Student: What is the target, and where does this nanobody sit on it?

Target: MFSTYIIYSQTADKYYVGSSSNPEDRLKKHRNKNKGFTNQASDWEFVFQKSFEDKSHALSYEREIKSWKSRKKIEKLIVESAKISG

Starting nanobody: QVQLQESGGGLVQAGGSLRLSCAASGSVSRIILLTWYRQAPGKQREWVATMINERFSFYASSVEGRFTLSRDNAKNTVYLQMNSLKPEDTAVYYCNLLQNLRQYWGQGTQVTVSS

Structure prediction before any mutation:
């Protein structure tokens, strides 16, 4: 199982999109400020996850979301996910 | 590890107002994504409103303009201000918090709007 995930930091006021077989371990690394652009904040929280059977589909979905270059489209995705989960 | 408690429901006449609270306790990190749903007797649960971070809220068309989300971070609480209530708003209202890829649900609070 691989997941595409979105995290948000209130202090940075930014979303970050990633993929992982273990999103929870990835979040710990994002919060620890060890490396990468997420190192400026430690208050990252999940706002979206979608799981796939394989890595290539998760990476494809990640690339699709990143290609939008649009905060509003990310927020619409999050809300549509909440509507369906209800 | 996270518990949600809704409160503020009750009986109110049509045109009246109520403020619901969703208080989070336990191992709570900053509330970023919180959603209200409601379920009327004999109907499927429906989405009411979603708060994303401190600046962004979405509302179902049936409540837009009448319901407003707000928050108190010191109390780990999100509020749903419900104005101009209609009998159609009668339902059990539930809040849902996403944290660490887990969804947490409250027990619900009853809102009854009499005509």

Tutor: It is excinuclease ABC subunit C from Bacteroidota, possibly just one domain of this DNA repair protein. The site spans strands bearing Tyr8, Asp13, Tyr15 and Glu45 to Gln49, a loop with Gln10, and helices bearing Pro23, Glu24 and Glu75 to Ser85. Numbering is sequential along each chain, without an antibody scheme. All structures and binding outcomes here are computed estimates, and none has been measured.

Student: In the first round, do Leu33 to His and Leu101 to Phe make the nanobody a better binder?

Tutor: No, a worse one is predicted, so the start remains the running best. His33 gains a hydrogen bond to the backbone of target Val47 but loses leucine's packing on target Ile78. Phe101 keeps target Phe46 and Gln49 and spreads onto Tyr5, Pro23, Glu24 and Leu27. Broader contact doesn't rescue the pair, and either mutation could be responsible.

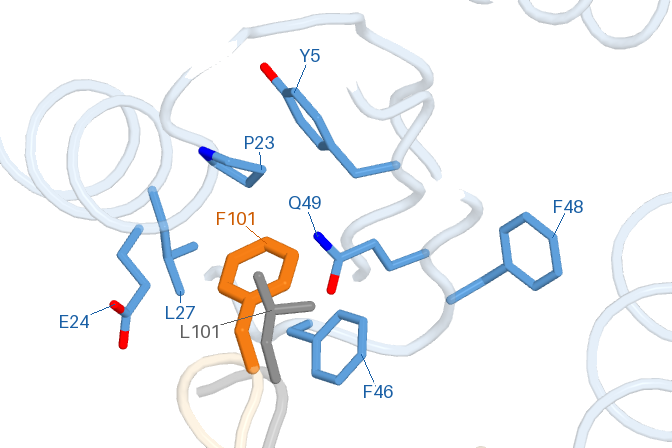
Leu101 to Phe near target Pro23, Phe46 and Gln49, with the old side chain gray, the new one orange and target residues blue. The close-ups each come from a single predicted structure, whose polar contacts are dashed; some don't hold up in repeat predictions, and the text doesn't count them.

Student: How do Arg30 to Ser, Ile32 to Thr and Asn100 to Gly compare with the running best?

Tutor: They probably outperform it, and all three are carried forward. In CDR1, Ser30 gives up arginine's packing on target Gln10, while Thr32 keeps packing on target Tyr8 and Glu45. In CDR3, Asn100 only grazed the target, whereas Gly100 bonds through its backbone to target Glu45. Binder Ile31 also gains a backbone hydrogen bond to target Gln10. Smaller side chains may let the backbone approach, though the credit is shared.

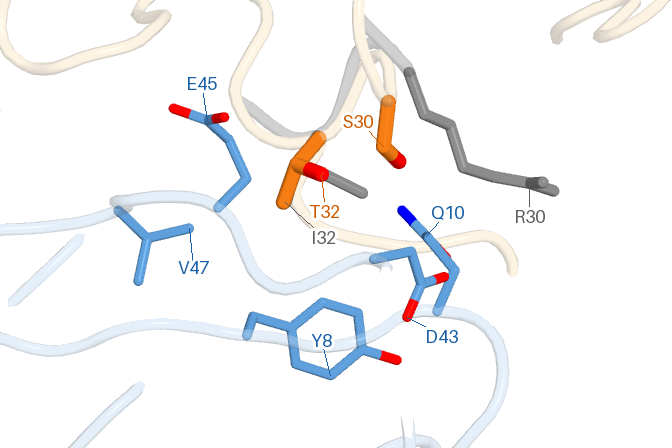
Ile32 to Thr and Arg30 to Ser beside target Tyr8, Gln10 and Glu45.

Student: Is it true that Phe58 to Glu and Leu98 to Phe leave binding unaffected?

Tutor: No, predicted binding rises, and both are kept. Glu58 in CDR2 still touches target Val79 and adds salt bridges to target Lys76 and Lys83. Leu98 packed on target Val47, and the larger Phe98 covers Phe46 too. Either complementary charge or added nonpolar surface could account for the gain.

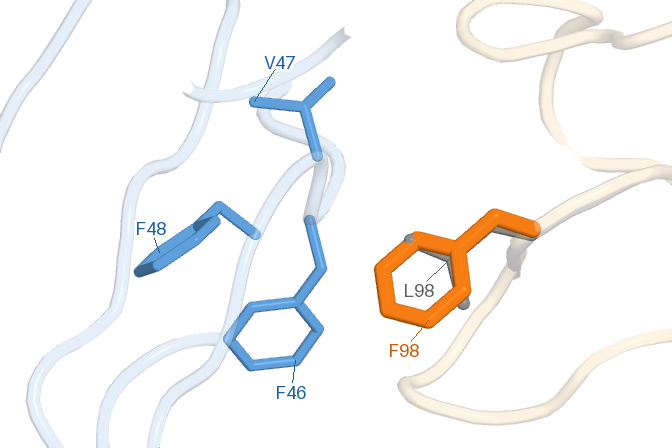
Leu98 to Phe next to target Phe46 and Val47.

Student: Do Ser29 to Leu, Phe98 to Tyr and Leu101 to Arg improve the binder?

Tutor: No, they are expected to weaken it and are dropped. Leu29 rests against target Glu45 but cannot make serine's hydrogen bond. Tyr98 keeps phenylalanine's partners. Arg101 adds a salt bridge to target Glu24 and a hydrogen bond to Gln49. Such bonds must repay the cost of shedding water, but no single cause is isolated here.

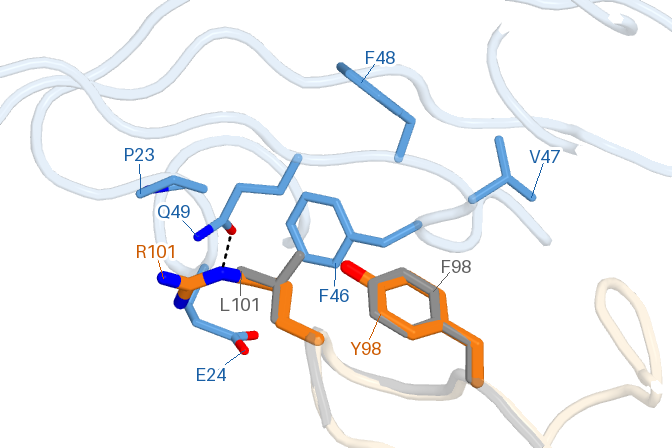
Leu101 to Arg and Phe98 to Tyr near target Glu24, Phe46, Val47 and Gln49.

Student: How do Ser30 to Asp and Arg102 to Lys fare against the running best?

Tutor: They probably match it, so it stands. Ser30 only brushed the target, and Asp30 lies near the like charge of target Asp43. Arg102 skimmed target Glu24, while Lys102 has no lasting contact. Both positions seem peripheral.

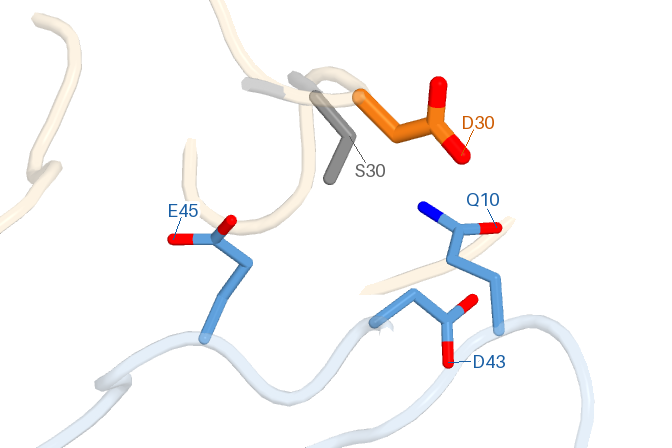
Ser30 to Asp near target Gln10, Asp43 and Glu45.

Student: Would Asn53 to Gly leave binding unchanged?

Tutor: No, computed binding rises, making this the running best. Asn53 packed on target Tyr8 and hydrogen-bonded to Tyr15, and glycine gives up both. However, binder Thr32 and Gln99 now pack on target Glu45, and binder Arg55 on target Asp13. Removing the side chain may let the surrounding loops settle closer.

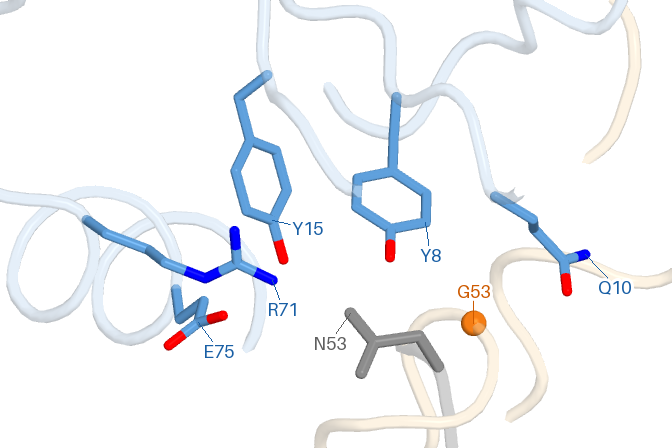
Asn53 to Gly beside target Tyr8, Gln10 and Tyr15.

Student: Do Ile52 to Tyr and Leu101 to Arg make a better binder?

Tutor: No, a far worse one in the prediction, and both are discarded. Ile52 lay against target Tyr15, Glu75 and Ile78. Tyr52 adds a hydrogen bond to Tyr15 but loses Glu75. Arg101 again pairs with target Glu24, while binder Gln99 and Gly100 lose hold of target Glu45. The bulkier residues may disturb the fit of the loops.

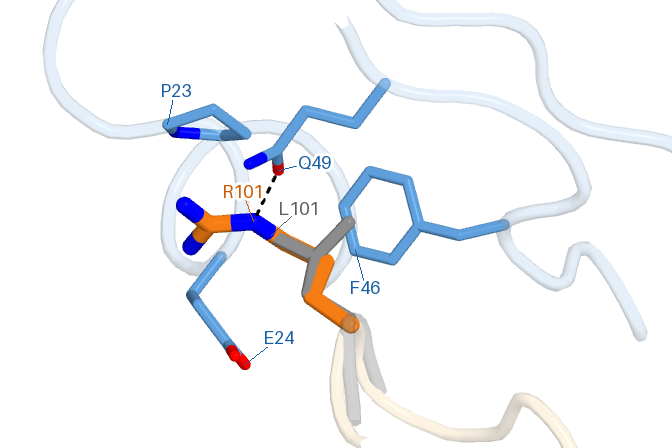
Leu101 to Arg among target Pro23, Glu24, Phe46 and Gln49.

Student: How do Ser30 to Thr, Gly53 to Thr and Arg55 to Lys compare with the running best?

Tutor: They probably underperform it and aren't kept. Thr30 loses the hydrogen bond that Ser30 now makes to target Gln10, and Lys55 loses arginine's salt bridge to target Asp13. Thr53 restores packing on target Tyr8. The result fits a preference for glycine there, though the lost bonds could also matter.

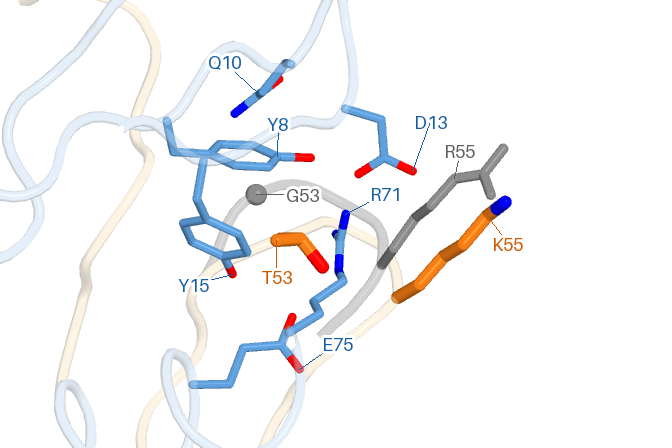
Gly53 to Thr and Arg55 to Lys near target Tyr8, Asp13 and Tyr15.

Student: Is binding unaffected by Ile52 to Val, Phe98 to Pro and Leu101 to Val?

Tutor: No, modelled binding drops sharply, so the running best stays. Val52 no longer reaches target Glu75, and Pro98 hardly meets the Phe46 and Val47 surface on the target. Val101 trades leucine's packing for a backbone hydrogen bond to target Glu24. New hydrogen bonds elsewhere apparently cannot replace so much lost packing.

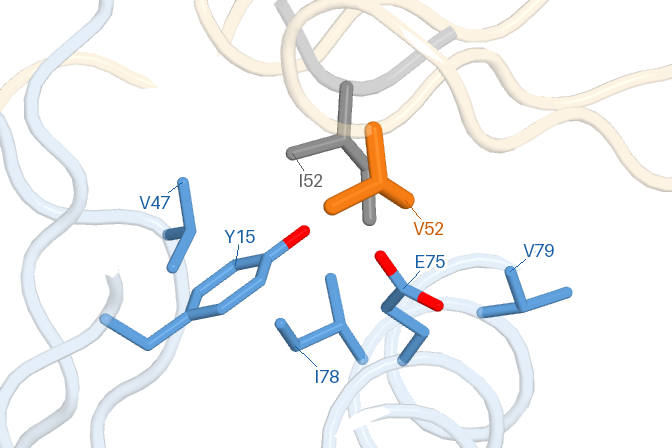
Ile52 to Val near target Tyr15, Glu75 and Ile78.

Student: Do Ser30 to Thr, Ile52 to Arg and Phe98 to Tyr give a better binder?

Tutor: No, the prediction is far worse, and they are set aside. No reliable pose emerges, so the new contacts can't be read. A long, charged arginine plausibly suits isoleucine's largely nonpolar seat poorly, but three residues change together.

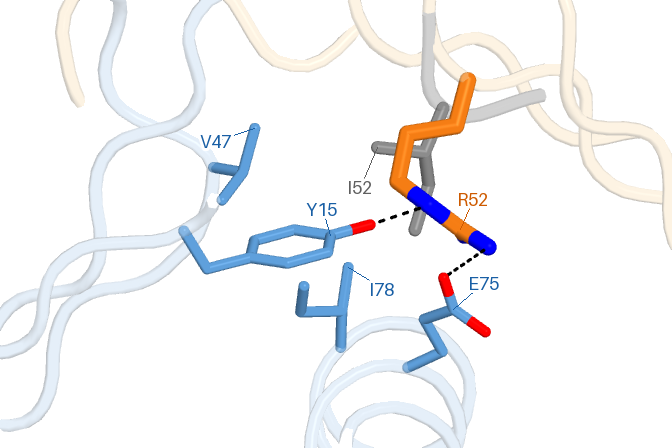
Ile52 to Arg with target Tyr15, Val47, Glu75 and Ile78.

Student: How does Leu101 to Val alone compare with the running best?

Tutor: It probably falls short, so leucine stays. Leu101 spans target Pro23, Phe46 and Gln49. Valine keeps Phe46 and touches Glu24 but loses the other partners. Being nonpolar seems insufficient here without the right reach and shape.

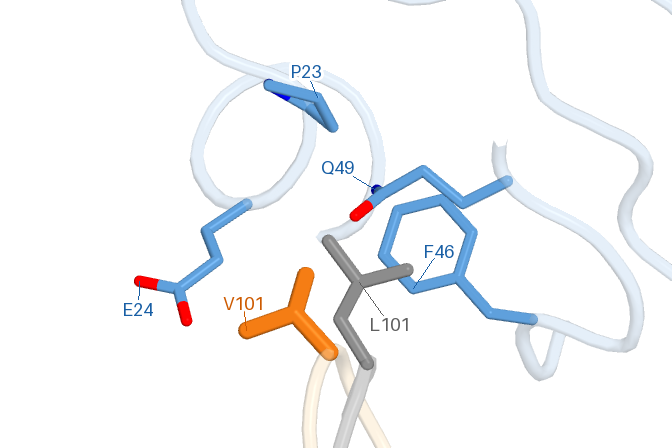
Leu101 to Val among target Pro23, Glu24, Phe46 and Gln49.

Student: Is it true that Ser30 to His leaves binding unaffected?

Tutor: Yes, predicted binding is essentially unaffected, and serine is retained. The hydrogen bond to target Gln10 gives way to packing on target Asp43 and a bond to its backbone. This position appears able to exchange one polar partner for another.

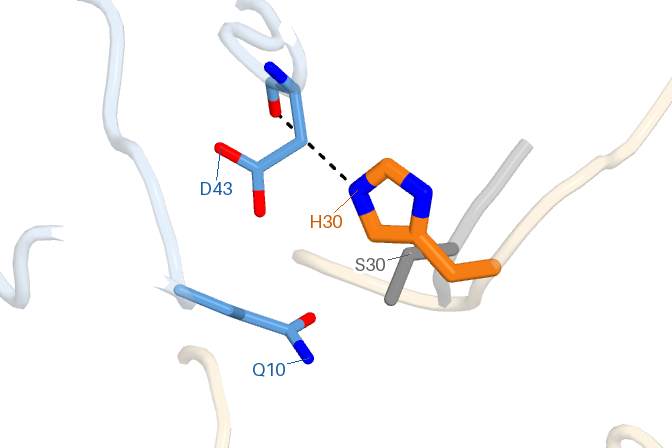
Ser30 to His beside target Gln10 and Asp43.

Student: Do Thr50 to Ile and Leu101 to Phe improve the binder?

Tutor: No, they are predicted to weaken it, and neither is kept. Ile50 sits on target Val79 just as threonine did. Phe101 adds target Tyr5 to leucine's partners, while binder Ile52 loses target Glu75 and binder Gln99 loses target Glu45. The ring may nudge the pose, although Ile50 could also contribute.

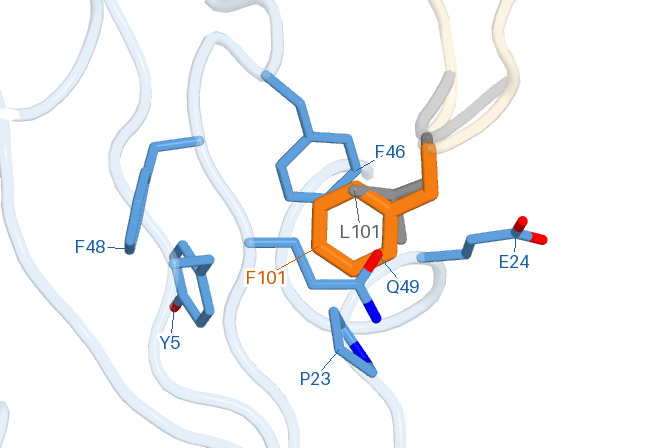
Leu101 to Phe near target Tyr5, Pro23, Phe46 and Gln49.

Student: How does Ile52 to Lys fare against the running best?

Tutor: It probably does far worse, so isoleucine stays. The complex has no dependable pose, and this time one mutation is responsible. Despite nearby target Glu75, lysine seems a poor substitute for packing on target Tyr15 and Ile78. Since designs with tyrosine, valine and arginine also fall far behind, both shape and nonpolar character may matter.

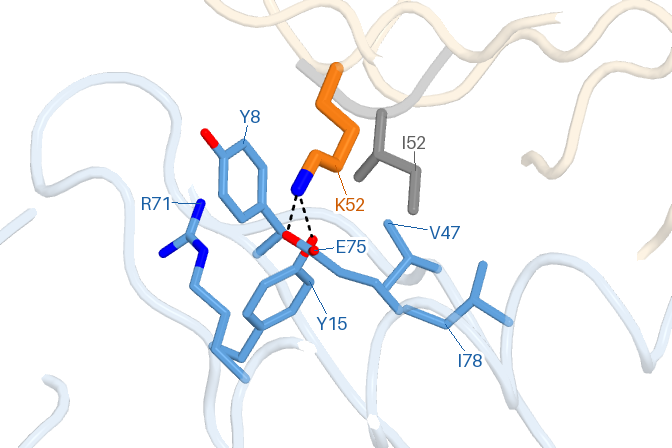
Ile52 to Lys with target Tyr15, Glu75 and Ile78.

Student: Would Ser29 to Glu and Gln99 to His leave binding as it is?

Tutor: Yes, about the same in the prediction, so neither is adopted. Glu29 loses serine's hydrogen bond to target Glu45, while His99 keeps glutamine's packing there and adds a hydrogen bond. The changes may offset each other, or both may matter little.

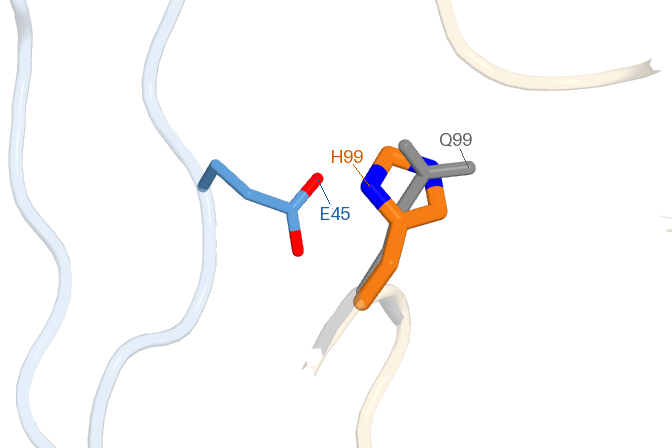
Gln99 to His beside target Glu45.

Student: Do Thr32 to Ser and Arg55 to Tyr make a better binder?

Tutor: No, it is predicted to be much the same, and the running best stands. Ser32 keeps target Glu45 but loses Tyr8. Tyr55 packs on target Asp13 without arginine's salt bridge, suggesting that this charge pair is dispensable.

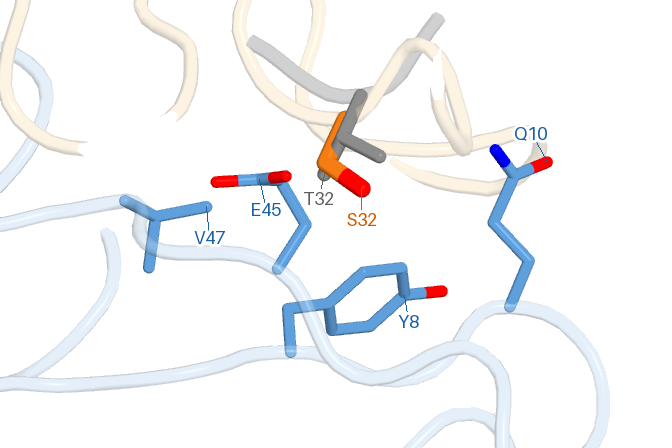
Thr32 to Ser near target Tyr8 and Glu45.

Student: Which design is best overall?

Tutor: The one combining Arg30 to Ser, Ile32 to Thr, Asn53 to Gly, Phe58 to Glu, Leu98 to Phe and Asn100 to Gly. It is predicted to bind far better than the start, with a confidently modelled interface.

Final nanobody: QVQLQESGGGLVQAGGSLRLSCAASGSVSSITLLTWYRQAPGKQREWVATMIGERFSEYASSVEGRFTLSRDNAKNTVYLQMNSLKPEDTAVYYCNLFQGLRQYWGQGTQVTVSS

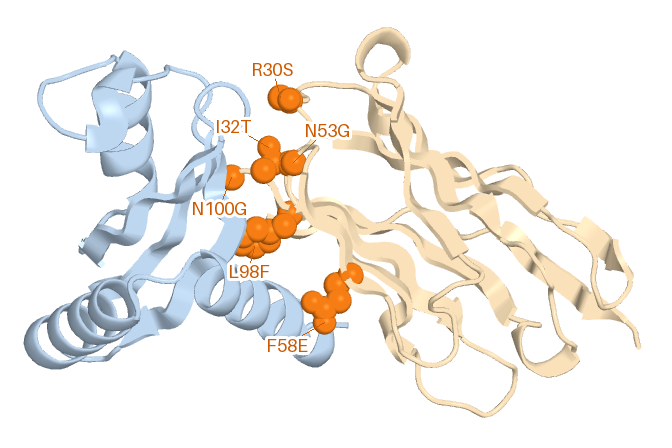
The whole final complex, with the target pale blue, the binder pale orange and side chains that differ from the start as orange spheres.

Student: So what does this target want from a binder?

Tutor: The predictions favor well-fitted nonpolar packing: binder Ile52 against target Tyr15 and Ile78, and binder Leu101 across target Pro23, Phe46 and Gln49. Single mutations support both. Binder Phe98 covers target Phe46 and Val47, and binder Leu33 meets target Val47 and Ile78, though their evidence comes from combined changes. The nanobody's Tyr37, Trp47, Thr50, Phe56 and Glu58 line the target's last helix and tail. Glu58's salt bridges are absent from the final model, so its charge is of uncertain value.

The predictions also favor glycine at binder position 53 and, less certainly, at 100, whose backbone bonds to target Glu45. Binder positions 30, 32 and 55 look more forgiving, with small polar residues serving at the first two. They argue against a positive charge at 52, a shorter side chain at 101, and probably any change of size at either. Above all, they discourage trading a snug fit for an extra hydrogen bond or salt bridge.